The target is D-aminoacyl-tRNA deacylase from Actinomycetes.

Target sequence: MRAVVQRVSSASVTVDGTTVGAIDEPGLLVLVGVTHTDTPAEAARLAAKLWGLRILSGEKSCSDIGAPLLVVSQFTLYGDTRKGRRPTWQAAAPGPVAEPLVEAVCAELRGLGAHVETGVFGADMKVGLTNDGPITLVLEI

Starting minibinder sequence: SRDNMPDGERIMMLYNNPAGGEPPFTISMSLKREGDIIDVTIKVLDEEGDRVLLKGTASSYSEALELIQKRVDEVENPEVKKSMQELLEDLKS

Modelled complex:
Amino acid sequence: MRAVVQRVSSASVTVDGTTVGAIDEPGLLVLVGVTHTDTPAEAARLAAKLWGLRILSGEKSCSDIGAPLLVVSQFTLYGDTRKGRRPTWQAAAPGPVAEPLVEAVCAELRGLGAHVETGVFGADMKVGLTNDGPITLVLEI
Amino acid sequence: SRDNMPDGERIMMLYNNPAGGEPPFTISMSLKREGDIIDVTIKVLDEEGDRVLLKGTASSYSEALELIQKRVDEVENPEVKKSMQELLEDLKS
């Protein structure tokens, strides 16, 4: 399971001109990609790592200050561009496998006490953010 | 007008997941202000690979939007062009 994590002062997801998820305060935007071998155990480990990640202002975590997370599924995180210019997506899990695991990340975060906003799985999503730093991390679980 | 944009980076991204067997693409547009300079970047990931469509500078938010519009007008792929135009409209708000 992969995540791209960005420290933000605000972020939002829009589908067909409608905002479906947003955070309007300092927090994390999290893009999540799922691979074929992922299980609920990977979702739980990613959630715990995101909750305790000390990249907010003053080396604080979301758990330290109650900061929100906006979690968006993104299968392109398993894109492979090493074989020329055309990407391949073979390492990305199919939608019926990926959707429950992205939901599991959100459920685990909420179980830890997080405020979690989400996109719409499989939709054409516009993601707007203001990066605070900028800080961007890539996590592999 | 957002000509008084504070220091920081504003990013708009589109993740296109076509249902009809067409290849997916992603677009990002970044405006990063550091003092009197706004760095403007457009990136695309599509069938042609991961590439930078624009890397430039502007002295105002309005000038940054004009640079983006000029680049959007040069895009030949109609689906990418349409999506870039949508992101640009969102940057105006």

Every structure and outcome here comes from computation, and none has been confirmed by experiment.

Problem: How does the starting design respond to I11→Y/L45→I, in the binder's first and third strands?

Solution: Computed binding goes down, and the variant cannot be placed reliably on the target. In the starting design, I11 shares a backbone hydrogen bond with the target's L129 and rests against its side chain, while L45 lies on the target's P87 and W89. Tyrosine's bulk or isoleucine's earlier branch could spoil these fits, but the two effects cannot be separated. The starting design remains the running best.

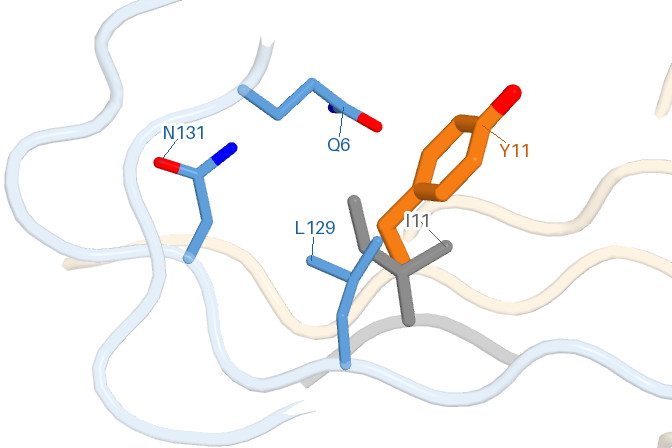
I11→Y is shown near the target's Q6, L129 and N131, with the old side chain gray, the new one orange and target residues blue. In every panel, a dashed line is a polar contact in that particular model; the text follows the consensus of the predictions, so the two can differ.

Problem: What comes of D7→N/Y15→F, in a binder loop and the first strand?

Solution: Predicted affinity rises sharply. Y15 sits against the target's L31, Q74 and V127 and makes a backbone hydrogen bond with M125. F15 keeps all of this and also nestles against V72 and M125, although the binder's G49 loses a backbone bond to the target's R85. Removing a hydroxyl plausibly suits such a greasy pocket. Position 7 has no lasting contact either way, but its contribution cannot be excluded. Both edits enter the running best.

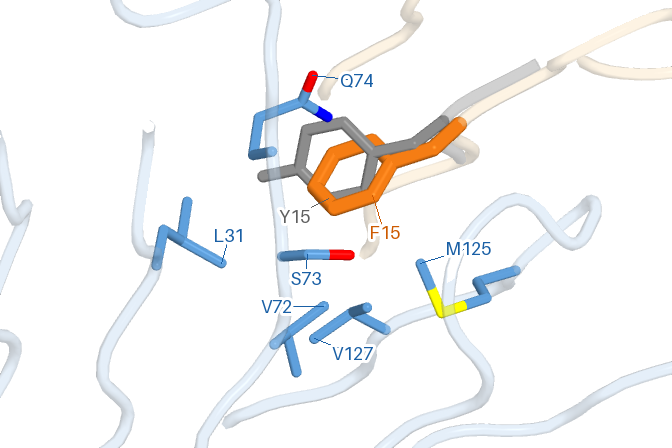
Y15→F is shown among the target's L31, V72, Q74, M125 and V127.

Problem: What does L14→F do on its own in the first strand?

Solution: The variant is expected to be a stronger binder. Leucine leans on the target's K126, whereas phenylalanine reaches D124, and the binder's N17 picks up contact with the target's G122. Even charged residues have carbon atoms to pack against, and a broad ring may cover them better. F14 is carried forward.

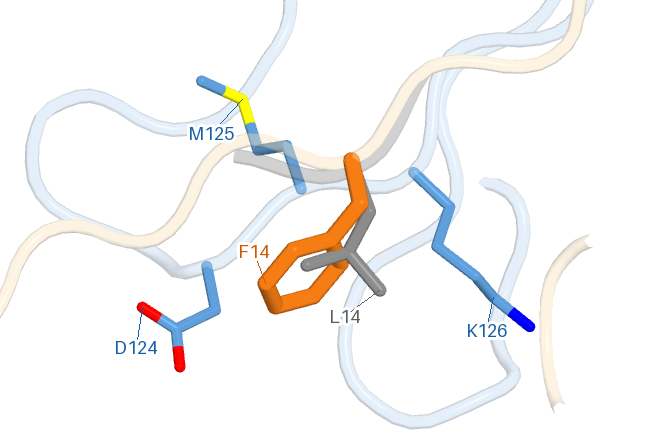
L14→F is shown beside the target's D124, M125 and K126.

Problem: How does E86→Y, in the binder's second helix, compare with the running best?

Solution: Computed binding drops steeply, and no dependable arrangement of the complex emerges. E86 only grazes the target's K126, so direct contact hardly explains the size of the loss. Its negative charge may help near that lysine, or the ring may be hard to accommodate. E86 stays.

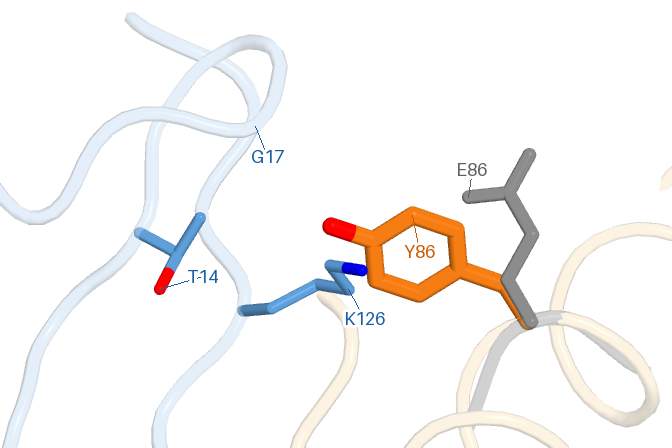
E86→Y, laid onto the earlier design's pose, is shown with the target's T14, G17 and K126.

Problem: What happens with M13→D, in the middle of the first strand?

Solution: Predicted affinity falls. Methionine both packs against the target's V127 and pairs with its backbone, while aspartate keeps only the hydrogen bonding. A short, charged side chain is probably a poor partner for valine, even with the strands still paired. The running best keeps M13.

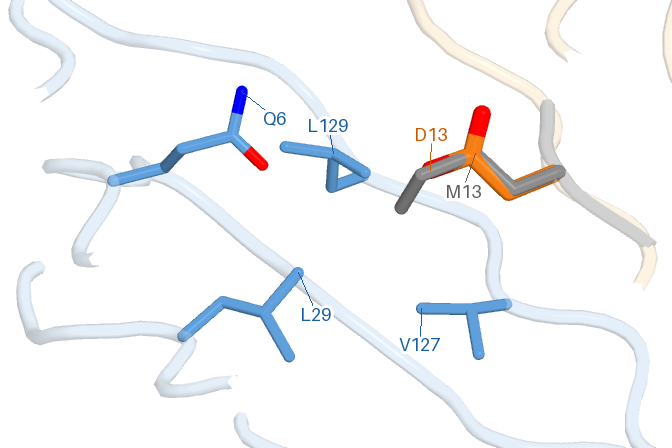
M13→D is shown with the target's Q6, L29, V127 and L129.

Problem: Where does F15→R/T57→S, in the first and fourth strands, leave the design?

Solution: A much weaker binder is expected, with no clear placement on the target. F15 occupies the pocket lined by the target's L31, Q74 and V127, where burying arginine's charge would likely be costly. T57 has no regular contact with the target, which makes position 15 the likelier cause without proving it. Neither edit is kept.

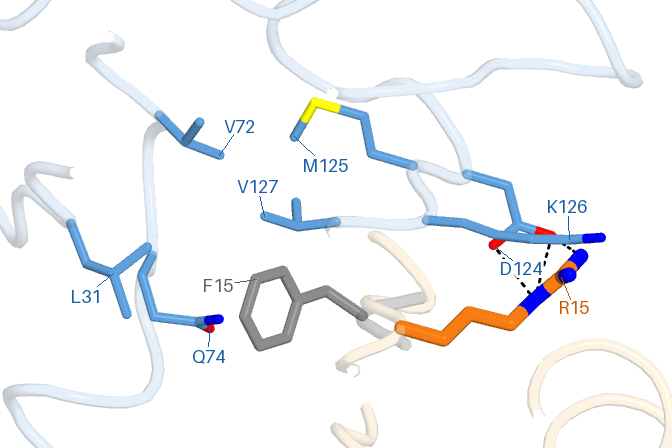
F15→R is shown with the target's L31, V72, Q74, M125 and V127.

Problem: What is the effect of M13→I/G49→Q, in the first strand and a loop?

Solution: Computed binding goes down a long way, and the variant's position becomes uncertain. Isoleucine is nonpolar, but it may not follow methionine's flexible path over the target's V127. G49 no longer touches the target consistently, yet glycine allows backbone angles that glutamine finds difficult. Either edit could be responsible, and both are dropped.

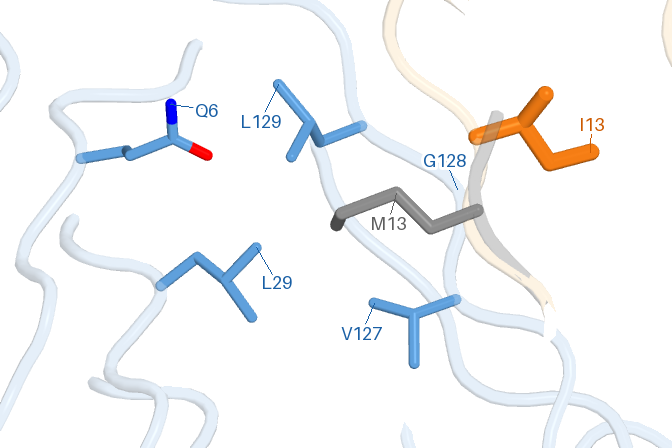
M13→I is shown near the target's L29, V127, G128 and L129.

Problem: How does the design fare with R10→V/F14→E, both in the first strand?

Solution: Predicted affinity falls heavily. R10 brushes the target's L129, and valine makes similarly faint contact with L129 and T130. E14 lies against the target's K126 in place of the ring's contact with D124. Opposite charges might seem a good match, but no salt bridge appears, and D124 may repel the glutamate. Losing R10 could also matter. The running best is unchanged.

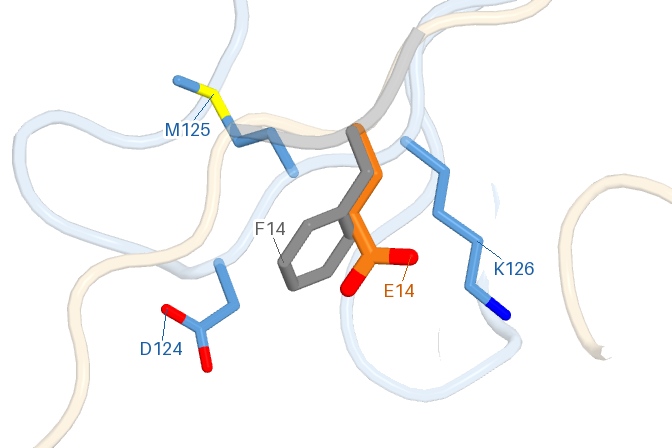
F14→E is shown beside the target's D124, M125 and K126.

Problem: What follows from F14→Y/P24→K, in the first strand and the loop after it?

Solution: This variant is expected to bind more weakly. Position 14 shifts from the target's D124 to K126. P24 rests on the target's F75, T76 and W89, and lysine holds none of these contacts. The binder's E22 moves onto W89 and P23 onto F75 and T76, apparently without making up the loss. Proline's compact ring likely suits this aromatic patch, though the added hydroxyl at 14 may share the blame. Both edits are set aside.

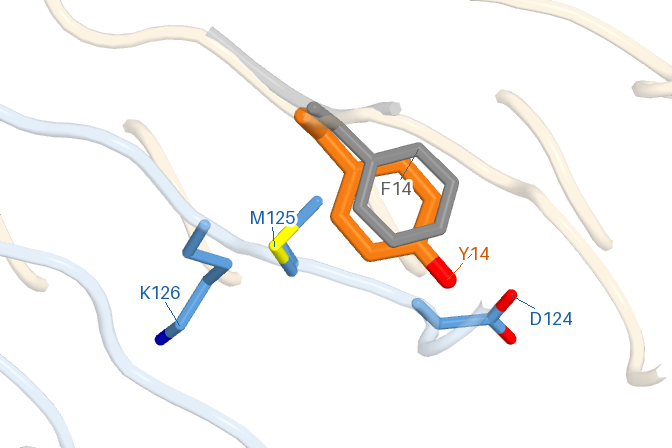
F14→Y is shown with the target's D124, M125 and K126.

Problem: What results from M13→R/F15→R/D50→Y, in the first and fourth strands?

Solution: Computed binding goes down greatly, and no trustworthy pose is found. M13 and F15 both rest on the target's V127, so the arginines would bring positive charges to a largely nonpolar surface. D50 only skims the target's T81. The result fits the earlier losses with charge at 13 or 15, though it isolates no edit. None is retained.

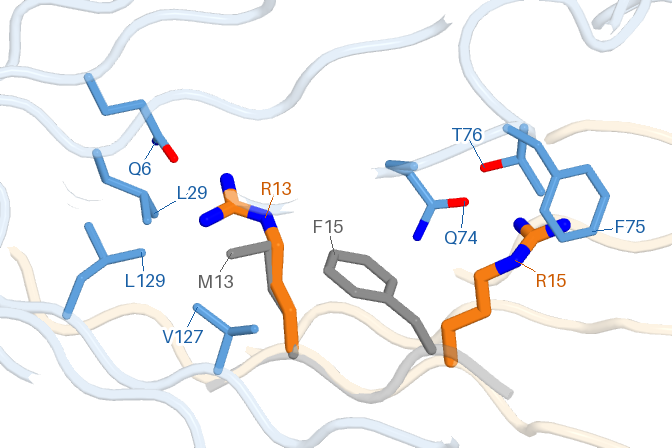
M13→R and F15→R, laid onto the earlier design's pose, are shown with the target's L29, Q74, F75, V127 and L129.

Problem: What does N16→S/S60→T/E79→A, in binder loops and the second helix, bring?

Solution: Predicted affinity rises. N16 presses on the target's D124, while the smaller serine only brushes D124 and F75, and the binder's L45 gains contact with the target's T76. Positions 60 and 79 have no sustained target contact before or after. Serine may let the binder settle more closely, or the other edits may steady its fold, but the contacts do not decide this. All three join the running best.

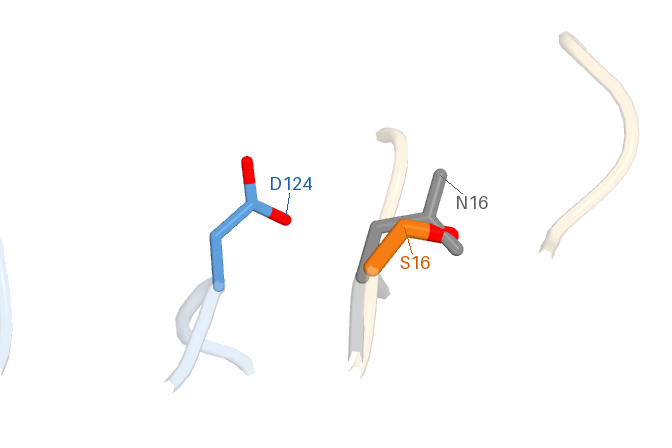
N16→S is shown next to the target's D124.

Problem: How does I11→H/F14→G, both in the first strand, affect the running best?

Solution: The variant is expected to be a far weaker binder, and its docking is unresolved. Histidine puts a polar ring where I11 meets the target's L129. Glycine removes the ring that now spans the target's D124 and K126, and it also tends to destabilize strands. Either could loosen the pairing, and neither is carried on.

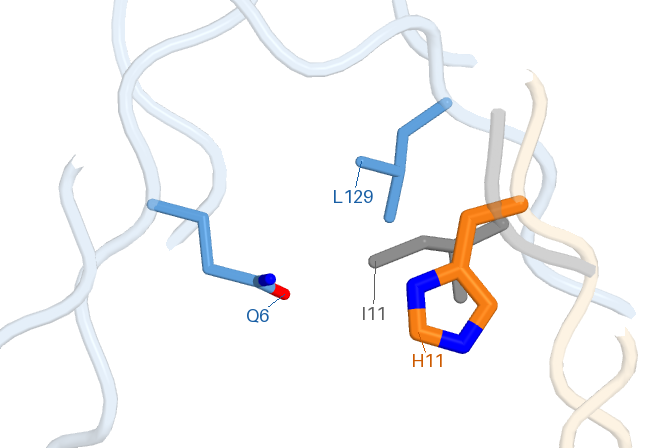
I11→H is shown near the target's Q6 and L129.

Problem: What happens under R10→L/S16→Q, in the first strand and the following loop?

Solution: Computed binding drops markedly. Leucine grazes the target's L129 and T130 just as arginine does. Q16 keeps a light touch on the target's D124 but loses F75, and the binder's L45 leaves the target's T76. These modest shifts do not fully explain the drop. Glutamine may crowd the loop, or R10 may matter in ways its contacts do not show. R10 and S16 remain.

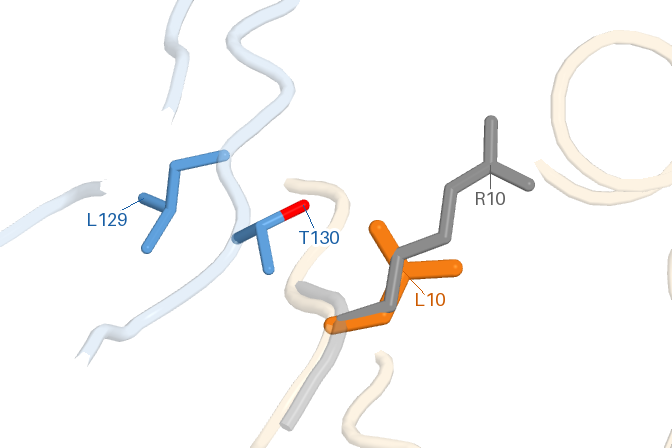
R10→L is shown beside the target's L129 and T130.

Problem: How do the neighboring first-strand edits F14→L/F15→I turn out?

Solution: Predicted affinity falls a great deal. L14 makes only glancing contact with the target's M125 and K126. I15 retains the backbone bond to M125 and the packing on Q74 and V127, but no longer reaches L31 or V72. The binder's S16 gains a hydrogen bond to the target's D124, while N17 comes off A123. Leucine at 14 has already proved less favorable, and isoleucine seems too short to fill the pocket. Both phenylalanines stay.

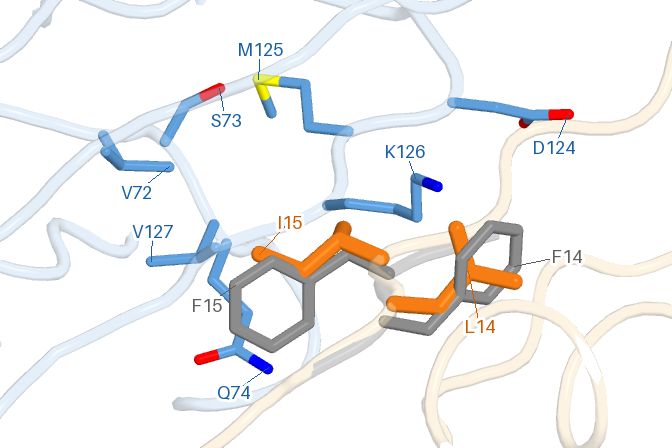
F14→L and F15→I are shown with the target's V72, Q74, D124, M125, K126 and V127.

Problem: What does P18→I do in the loop after the first strand?

Solution: Computed binding goes down. Proline scarcely meets the target's D124, whereas isoleucine packs against F75, F121 and G122. The binder's N17 trades the target's G122 for D124, and D90 gains packing on the target's K126. The added contact does not account for a loss, so perhaps proline's rigidity helps shape the loop. P18 is retained.

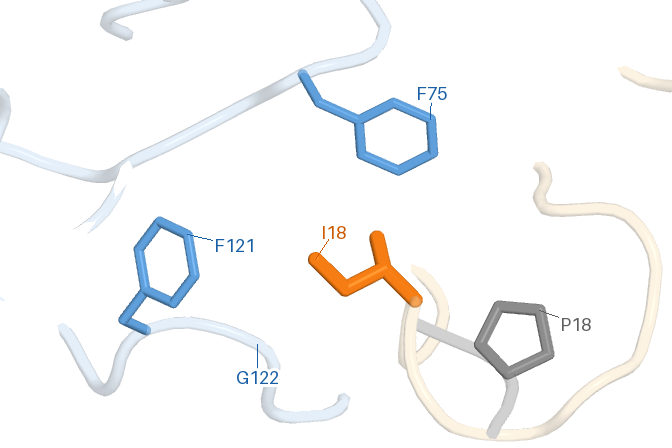
P18→I, with the old binder laid onto the new pose, is shown with the target's F75, F121 and G122.

Problem: What comes of T26→Y, in the binder's second strand?

Solution: A weaker binder is expected. Threonine lightly touches the target's Q74 and T76, and tyrosine finds no stable contact. The large ring may lack room to face the target here. The running best keeps T26.

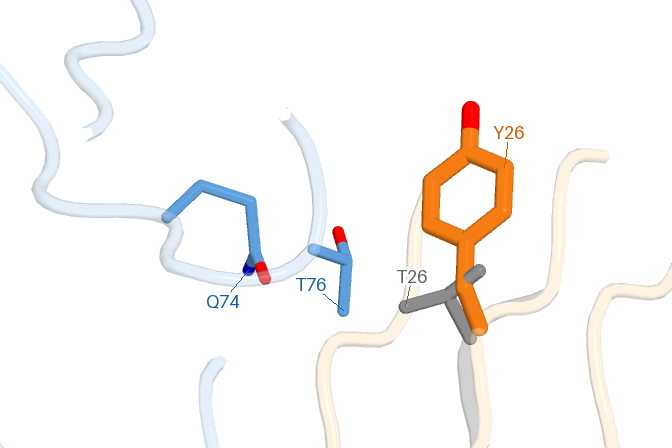
T26→Y is shown near the target's Q74 and T76.

Problem: How does L87→W, in the second helix, change the picture?

Solution: Predicted affinity falls sharply. Leucine rests against the target's K126, and tryptophan loses that contact. The binder's M12 and L45 also come away from the target's G128 and T76 respectively, although F14 gains the target's M125. Such scattered changes suggest that the bulky ring disturbs how the binder sits. L87 stays.

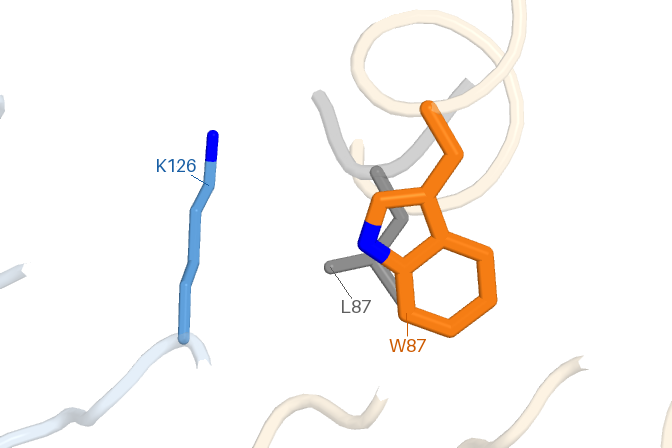
L87→W is shown with the target's K126.

The best design overall carries D7→N/L14→F/Y15→F/N16→S/S60→T/E79→A. It is expected to be a much stronger binder than the start, and its interface is modelled with confidence.

Final sequence: SRDNMPNGERIMMFFSNPAGGEPPFTISMSLKREGDIIDVTIKVLDEEGDRVLLKGTASTYSEALELIQKRVDEVENPAVKKSMQELLEDLKS

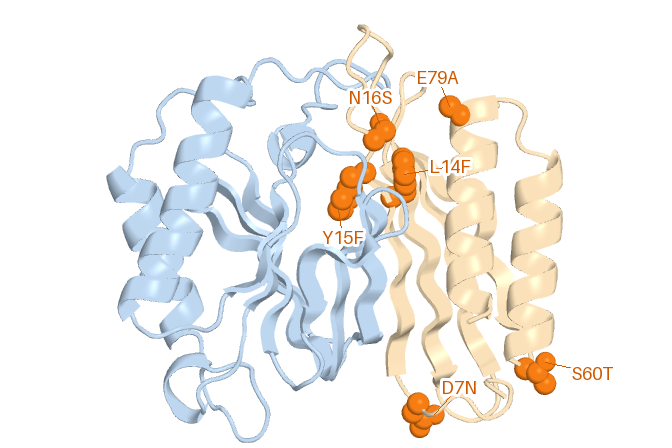
The whole final complex is shown with the target pale blue, the binder pale orange and the side chains that differ from the start as orange spheres.

The predictions favor a binder that extends the target's sheet, with binder positions 9, 11, 13 and 15 making backbone hydrogen bonds to the target's N131, L129, V127 and M125. Nonpolar side chains fill out this pairing: isoleucine at 11 on L129, methionine at 12 on G128 and at 13 on V127, and phenylalanine at 14 across D124 and K126. Phenylalanine at 15 fills the pocket formed by the target's L31, V72, Q74 and V127.

Around that strand, the favored design has a small serine at 16, with N17 against the target's G122 to D124. The binder's P24 and L45 cover the target's patch around F75, P87 and W89. The target's K126 meets the binder's L87 and forms a salt bridge with D90.

The predictions argue against charge at binder positions 13 to 15 and against large rings at 26, 86 and 87. They also favor keeping P18 and, less certainly, R10, I11, P24 and G49, whose replacements come only alongside other edits.